Engineer: The target is a DUF1795 domain-containing protein: MNKYLITLLISLASFSVWADNCEQRKLSFGELPFEQSDGLVVIIGPYQFNLPGAPIALVAFDGIMAAYPEKKYVSYQLIPNDSVAAALSQFTTKKLSSADLDRYLYGLYSVESLNEADQALVRAMRSDMQLDCRARLTSFTVGSGVQAIFQEATPTDPEHRILLFANDSTYLISVRGDKEMALNVLQTIALKQQ
The starting nanobody, numbered sequentially along its chain: QVQLVESGGGLVQAGGSLRLSCAASGLTYSPLISGWFRQAPGKEREFVAAILSDGTTFYADSVKGRFTISRDNSKNTQYLQMNSLKPEDTAVYYCAALVLPDGPIYEVDLYWGQGTQVTVSS

The predicted pose of the binder on its target:
């Protein structure tokens, strides 16, 4: 009978944490000419835009969705941020307005202008919202004079997003389709006519 | 259906220590912020400590160096280690959790525990 004891000493290797806490991509800036199209005019807060072409259906629930062939759509809604700002103020001594919070989150305002606690909060929120280096964001100036944030679709988040800011509100236009479809919507954005 | 339940409160002499626990059930997402607040009789609720999802901590000036907040994500439990307790620390202590759902910032869920009494005798 062969008997031998093999004692294996396994040293604990240091493990690197694989969590990627990459910072937000540097915000890109661009300009688009204003080009009003023949599509139906949509009013959203102080803004208007044109739907691309003729949708096959309009669906109303919390917002409106214009549906197109091949599962494409344009949807639009108000983002209600007052409750977020109120909840966050429980944990800090500085109250951020909902409009300012979104500008910090999407990179229009530098977080370095905030105190240390608010900087940490905004950075944690960016990470949780995947607005870090996983997002591609561009600030467009449309020839109508409107500034918007454009968030590109990804394979795991297939909507292009257009964010418009007014005083205490953020407005969202979501586009499922190719990037050209989303940029064509963005080019039609203007302040609504009175 | 989310519940936060505090434990570990009680009576302790000045200079003593207590460890508070807050167990969460029914959470779908890890909190963005886990925090502790306290309310003494006749006073407004005040901030004590918070820990963010990235591990960053902050403390009220009155507790810095004496209290330590921590979180165990695997147990959905947050802790407040309270050392060098003073009579002024006497209060009902509440845990709180702020949860940020996926996607755009449409809503935020803020949950509160029912509170646990801490009494520090002279």
């Amino acid at each position: 009978m062969n008997k031998y004891l093999i004692t294996l000493l396994i040293s604990l290797a240091s493990f690197s944490v694989w969590a990627d806490n990459c910072e937000q991509r540097k915000l890109s800036f661009g300009e688009l000419p204003f080009e009003q199209s023949d599509g139906l005019v949509v009013i959203i807060g102080p803004y208007q835009f044109n739907l691309p072409g003729a949708p096959i259906a309009l669906v109303a629930f919390d917002g409106i969705m214009a549906a197109y062939p091949e599962k494409k759509y344009v949807s639009y809604q108000l983002i209600p941020n007052d409750s977020v700002a109120a909840a966050l103020s429980q944990f800090t001594t500085k109250k951020l307005s909902s409009a300012d919070l979104d500008r910090y989150l999407y990179g229009l305002y530098s977080v370095e202008s905030l105190n240390e606690a608010d900087q940490a909060l905004v950075r944690a929120m960016r990470s949780d919202m995947q607005l870090d280096c996983r997002a591609r964001l561009t600030s467009f100036t449309v020839g109508s004079g409107v500034q918007a944030i454009f968030q590109e679709a990804t394979p795991t988040d297939p909507e292009h997003r257009i964010l418009l800011f007014a005083n205490d509100s953020t407005y969202l236009i979501s586009v499922r389709g190719d990037k050209e479809m989303a940029l064509n919507v963005l080019q039609t954005i203007a302040l609504k006519q009175q | 259906q989310v519940q936060l339940v505090e434990s570990g409160g009680g009576l302790v002499q000045a200079g003593g220590s207590l460890r508070l626990s807050c167990a969460a059930s029914g959470l779908t997402y890890s909190p963005l912020i886990s925090g502790w607040f306290r309310q003494a009789p006749g006073k407004e609720r005040e901030f004590v400590a918070a820990i963010l999802s990235d591990g960053t901590t902050f403390y009220a000036d009155s507790v810095k160096g004496r209290f330590t907040i921590s979180r165990d994500n695997s147990k959905n439990t947050q802790y407040l280690q309270m050392n060098s307790l003073k009579p002024e620390d006497t209060a009902v202590y509440y845990c709180a959790a702020l949860v940020l759902p996926d996607g755009p910032i449409y809503e935020v869920d803020l949950y509160w525990g029912q509170g646990t009494q801490v009494t520090v005798s002279s």

Analyst: Every structure and binding outcome here is a prediction from modelled interfaces, not a measurement.

Engineer: Round 1 is Leu52Glu + Leu100Phe. Leu52 in CDR2 touches target Ala120, Leu121 and Ala124; Leu100 in CDR3 grazes Met125, Asp128 and Met129. Does this reduce predicted affinity?

Analyst: Yes, sharply, and no reliable pose emerges. Burying glutamate against a nonpolar helix may be costly, but either replacement could be responsible.

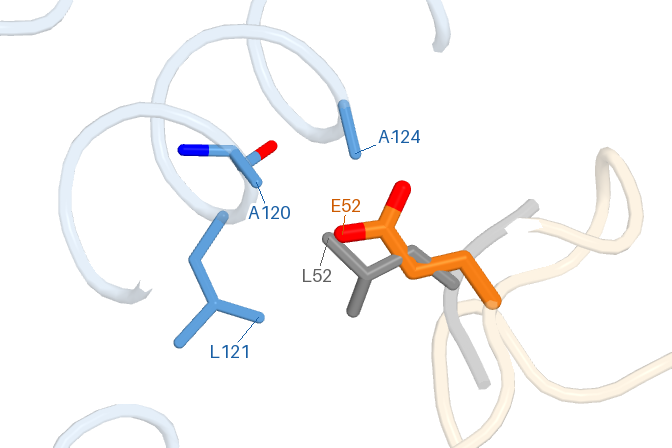
Leu52Glu beside target Ala120, Leu121 and Ala124, with the old side chain gray, the new orange and target residues blue. Here and below, any dashes link polar atoms that lie close in one sampled model; some don't hold up in repeat predictions, and the text doesn't count them.

Engineer: Round 2 is Phe58Leu + Tyr106Arg. Phe58 in CDR2 touches target Ala117; binder Tyr106 in CDR3 touches Ile79 and Leu172. Is predicted binding worse?

Analyst: No, it's better, so this becomes the parent, the best design so far. Leu58 keeps Ala117, while Arg106 meets Asn81 and forms a salt bridge with target Asp102. That charge pairing plausibly helps, though this round cannot separate the replacements.

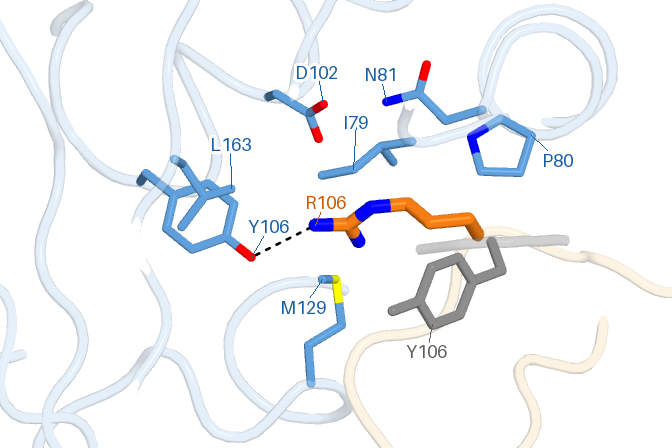
Tyr106Arg near target Ile79, Asn81 and Asp102.

Engineer: Round 3 is Leu32Val + Leu98Val. Leu32 in CDR1 contacts target Ala124, Met125 and Asp128; Leu98 in CDR3 contacts Ala87 and Phe91. How does modelled binding change?

Analyst: It erodes. Val32 loses Asp128, Val98 trades Ala87 for Leu88, and target Phe91 gains binder Ala50 but loses Leu110. The shorter side chains may fill the interface less well.

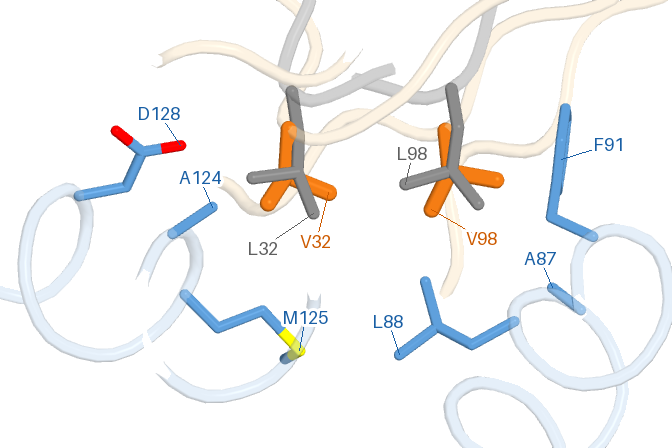
Leu32Val + Leu98Val with target Ala87, Leu88, Phe91 and Asp128.

Engineer: Round 4 is Ser30Leu + Ile33Val + Gly103Pro + Ile105Thr. Ser30 and Gly103 lack steady contacts, Ile33 touches target Phe91 and Leu121, and Ile105 brushes Met129. Does the variant at least match the parent?

Analyst: It is predicted to surpass it, and all four carry forward. Leu30 stays free, Val33 keeps only Phe91, Pro103 reaches Met129, and Thr105 lightly touches the Ile79 region. Binder Asp54 gains Ala124, and Arg106 gains Met125. Proline may stiffen CDR3, but no replacement earns individual credit.

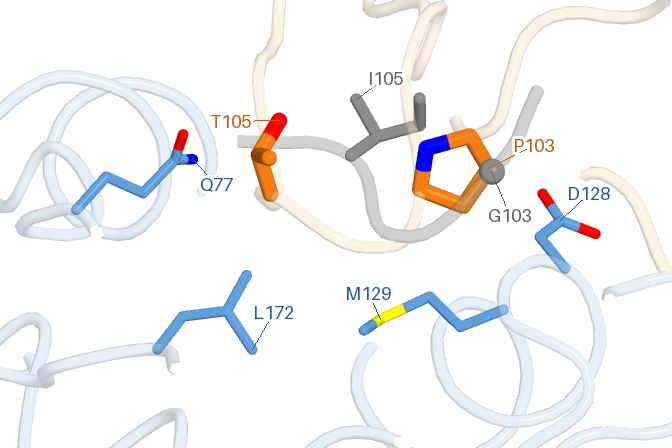
Gly103Pro + Ile105Thr near target Gln77, Met129 and Leu172.

Engineer: Round 5 is Leu58Lys, at the contact with target Ala117. Does it raise predicted binding?

Analyst: It doesn't; it lowers it greatly. Lys58 keeps Ala117 and hydrogen-bonds to the target's Phe91 backbone, but binder Phe47, Asp54 and Pro103 lose contacts. One hydrogen bond probably cannot repay that loss and a partly buried charge.

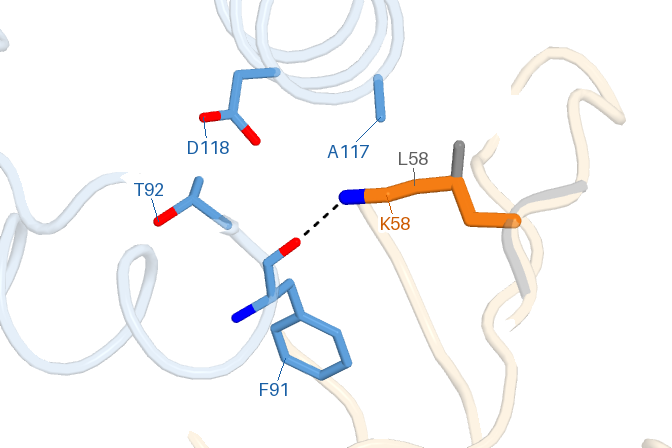
Leu58Lys near target Phe91 and Ala117, with the old binder laid onto the new pose.

Engineer: Round 6 is Asp102Asn in the binder's CDR3, where the aspartate has no stable contact. Favourable or unfavourable?

Analyst: Neither; it looks neutral in the prediction, and the parent stays. Asn102 also makes no contact, although binder Pro104 loses target Arg161. This charge seems dispensable.

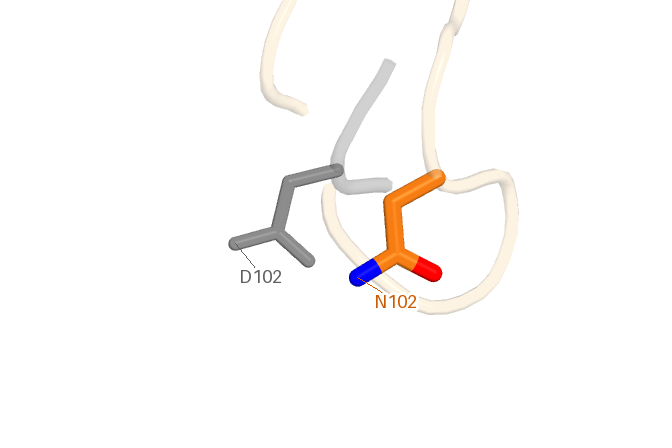
Binder Asp102Asn, with no target residue close enough to draw.

Engineer: Round 7 is Leu32Asn + Ala96Met + Pro104Tyr + Val108Asn. Leu32 touches target Ala124 and Met125, Ala96 nothing steadily, Pro104 Arg161, and Val108 Val84. Does computed affinity drop?

Analyst: Yes, steeply. Met96 reaches Phe91, and hydrogen bonds link Asn32 to Asp128, Tyr104 to Asp157 and Arg161, and Asn108 to Ser83. These may be poor compensation for replacing nonpolar side chains, since polar groups must shed water to bind.

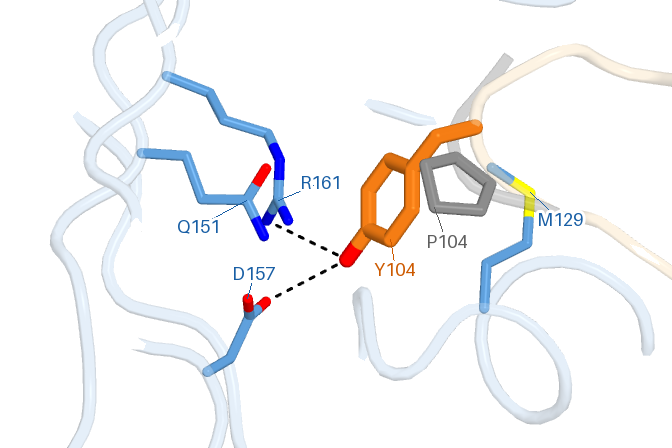
Pro104Tyr near target Asp157 and Arg161.

Engineer: Round 8 is Thr57Leu, at a CDR2 position without lasting target contact. Is the variant a worse binder?

Analyst: No, they're predicted to be comparable, so Thr57 stays. Leu57 finds no partner either, which probably explains the indifference.

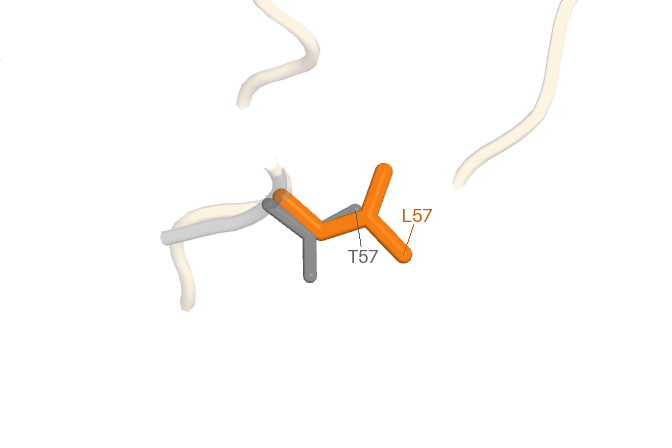
Thr57Leu, with no target residue within drawing range.

Engineer: Round 9 is the reversion Arg106Tyr. Arg106 now lies against target Ile79, Val84, Met125 and Met129 and pairs with Asp102. What happens to binding?

Analyst: It is predicted to weaken. The tyrosine touches Ile79 and Met129 and hydrogen-bonds to the target's own Tyr106, but the salt bridge goes, as does Pro103's contact with Met129. This lone replacement supports arginine's contribution in round 2.

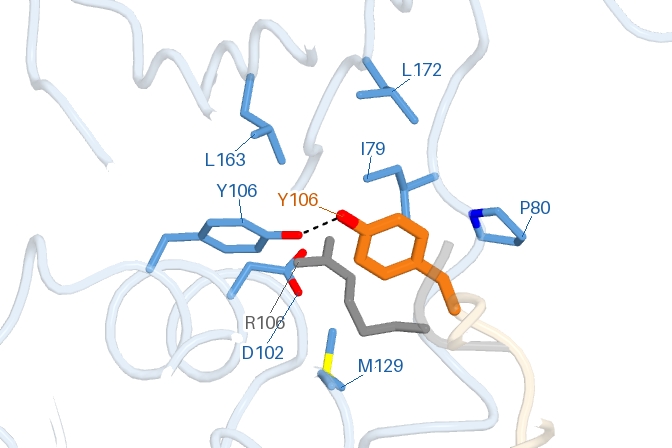
Arg106Tyr among target Ile79, Asp102, Tyr106 and Met129.

Engineer: Round 10 is Val33Ile + Gly35Tyr + Leu58Ile + Leu110Pro. Val33 and Leu110 touch target Phe91, Leu58 touches Ala117, and Gly35 has no steady partner. Does this equal the parent?

Analyst: No, predicted binding falls far short. The pose shifts: Tyr35 and Pro110 touch Phe91, Ile33 moves to Leu121, and Ile58 to Glu116 and Ala120. Binder Phe37, Phe47 and Leu52 lose contacts. Tyrosine's bulk or proline's constraint could be displacing the binder.

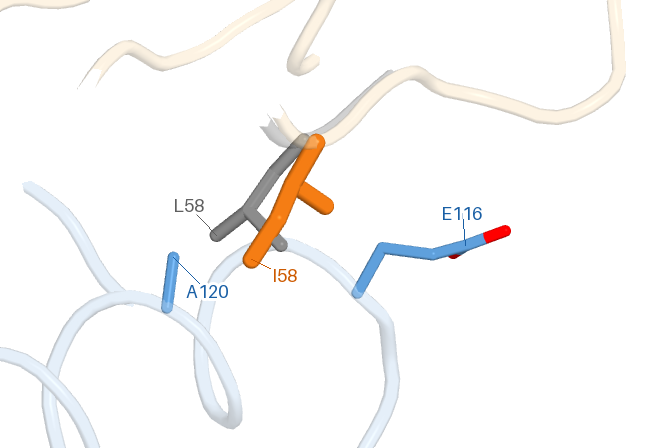
Leu58Ile near target Glu116 and Ala120, with the old binder laid onto the new pose.

Engineer: Round 11 is Leu32Tyr + Asp54Phe. Both old residues touch target Ala124, and Leu32 also touches Met125. Does modelled binding rise?

Analyst: It doesn't; it plunges, leaving no trustworthy pose. Two aromatic rings may crowd this helix face, though that remains a guess.

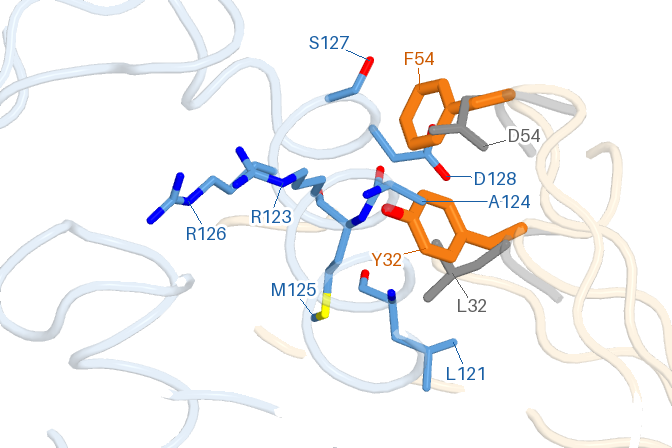
Leu32Tyr + Asp54Phe near target Ala124 and Met125, with the variant laid onto the parent's pose.

Engineer: Round 12 is Ala96Ser + Leu98Tyr + Leu100Arg + Val108Phe, all in CDR3. Ala96 has no steady contact; Leu98 touches target Leu88 and Phe91, Leu100 Met125, and Val108 Val84. Is this favourable?

Analyst: It is predicted to be strongly unfavourable. With no dependable pose, I can only suspect that added bulk and charge disrupt the nonpolar fit.

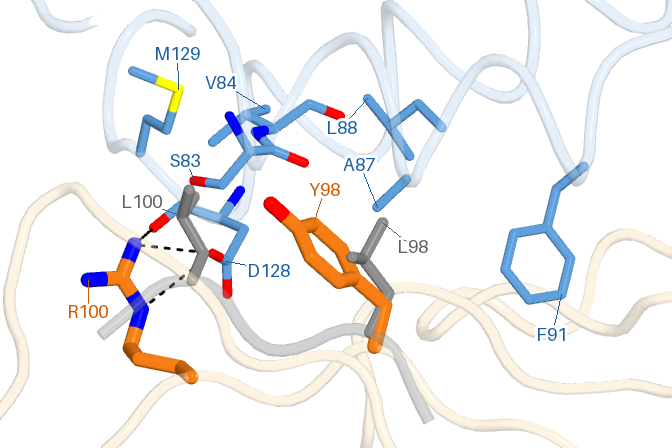
Leu98Tyr + Leu100Arg near target Leu88, Phe91 and Asp128.

Engineer: Round 13 is Leu32Trp + Val33Phe. Leu32 rests on target Ala124 and Met125, Val33 on Phe91. Does this reduce expected affinity?

Analyst: Yes, greatly. Phe33 keeps Phe91, but the pose moves, Trp32 lands on Leu88 and Leu121, and Asp54 loses Ala124. The rings are probably too large for the original arrangement.

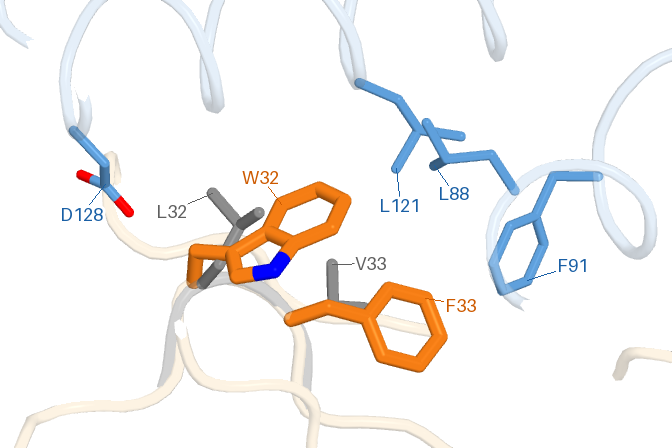
Leu32Trp + Val33Phe near target Leu88, Phe91 and Leu121, with the old binder laid onto the new pose.

Engineer: Round 14 is Arg106Phe, replacing the partner of target Asp102, Ile79, Val84, Met125 and Met129. Is predicted binding worse?

Analyst: Yes, worse. Phe106 contacts target Ile79, Tyr106, Met129 and Leu163, while binder Asp54, Pro103 and Pro104 lose contacts. As with tyrosine, a ring apparently cannot substitute for arginine's reach and charge.

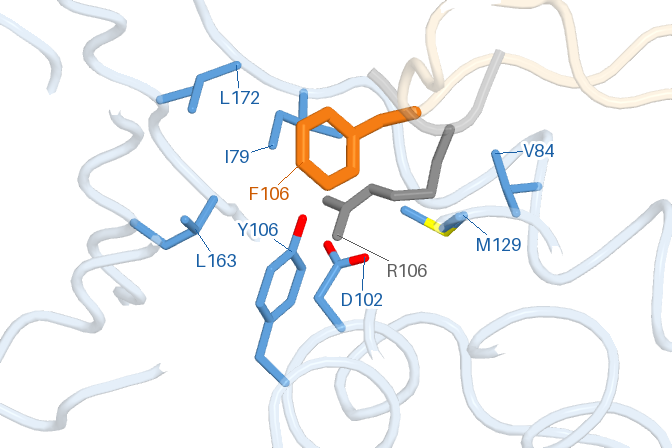
Arg106Phe among target Ile79, Asp102, Tyr106 and Leu163.

Engineer: Round 15 is Pro101Leu in CDR3, where the proline has no steady contact. How does binding respond?

Analyst: It gets a predicted boost, making this the parent. Leu101 has no steady contact either, though binder Leu110 gains target Gln90. The contacts hardly explain the gain; the loop may settle differently.

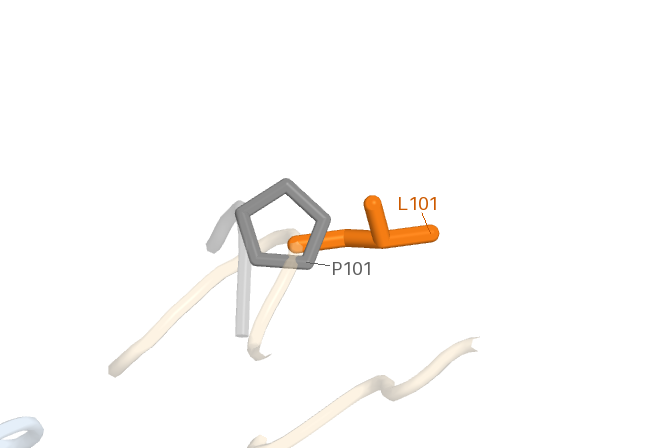
Pro101Leu, with no target residue near enough to show.

Engineer: Which design is best overall?

Analyst: That one, with Ser30Leu + Ile33Val + Phe58Leu + Pro101Leu + Gly103Pro + Ile105Thr + Tyr106Arg. It has a confidently modelled interface and far better predicted binding than the start: QVQLVESGGGLVQAGGSLRLSCAASGLTYLPLVSGWFRQAPGKEREFVAAILSDGTTLYADSVKGRFTISRDNSKNTQYLQMNSLKPEDTAVYYCAALVLLDPPTREVDLYWGQGTQVTVSS

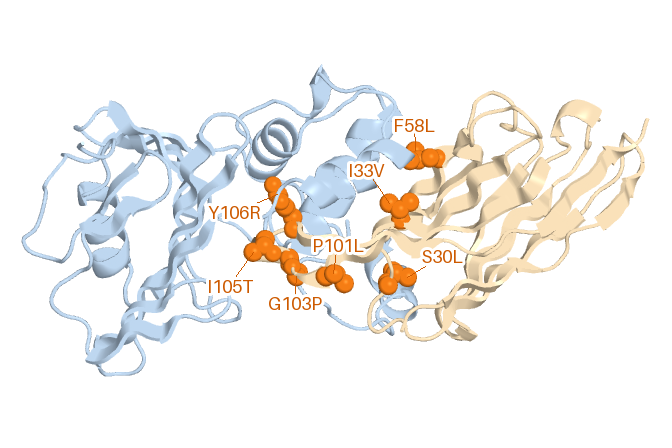
The final complex, target pale blue and binder pale orange, with changed side chains as orange spheres.

Engineer: What does this target want from a binder?

Analyst: The predictions favor a snug, largely nonpolar face against its helices. Binder Leu32, Leu52 and Leu58 cover the helix spanning Ala117 to Met125. Val33, Leu98, Leu110 and framework Phe37 surround target Phe91, while Val108 covers Val84 and Pro103 meets Met129. Binder Ser53 hydrogen-bonds to Asp128, and position 106 prefers arginine, paired with target Asp102, over either aromatic tried. Binder positions 57 and 102 tolerate the replacements tested.

The predictions argue against lysine at 58 and, less certainly because those replacements came in groups, against charge at 52, large rings at 32, 33 or 98, and trading nonpolar packing for hydrogen bonds.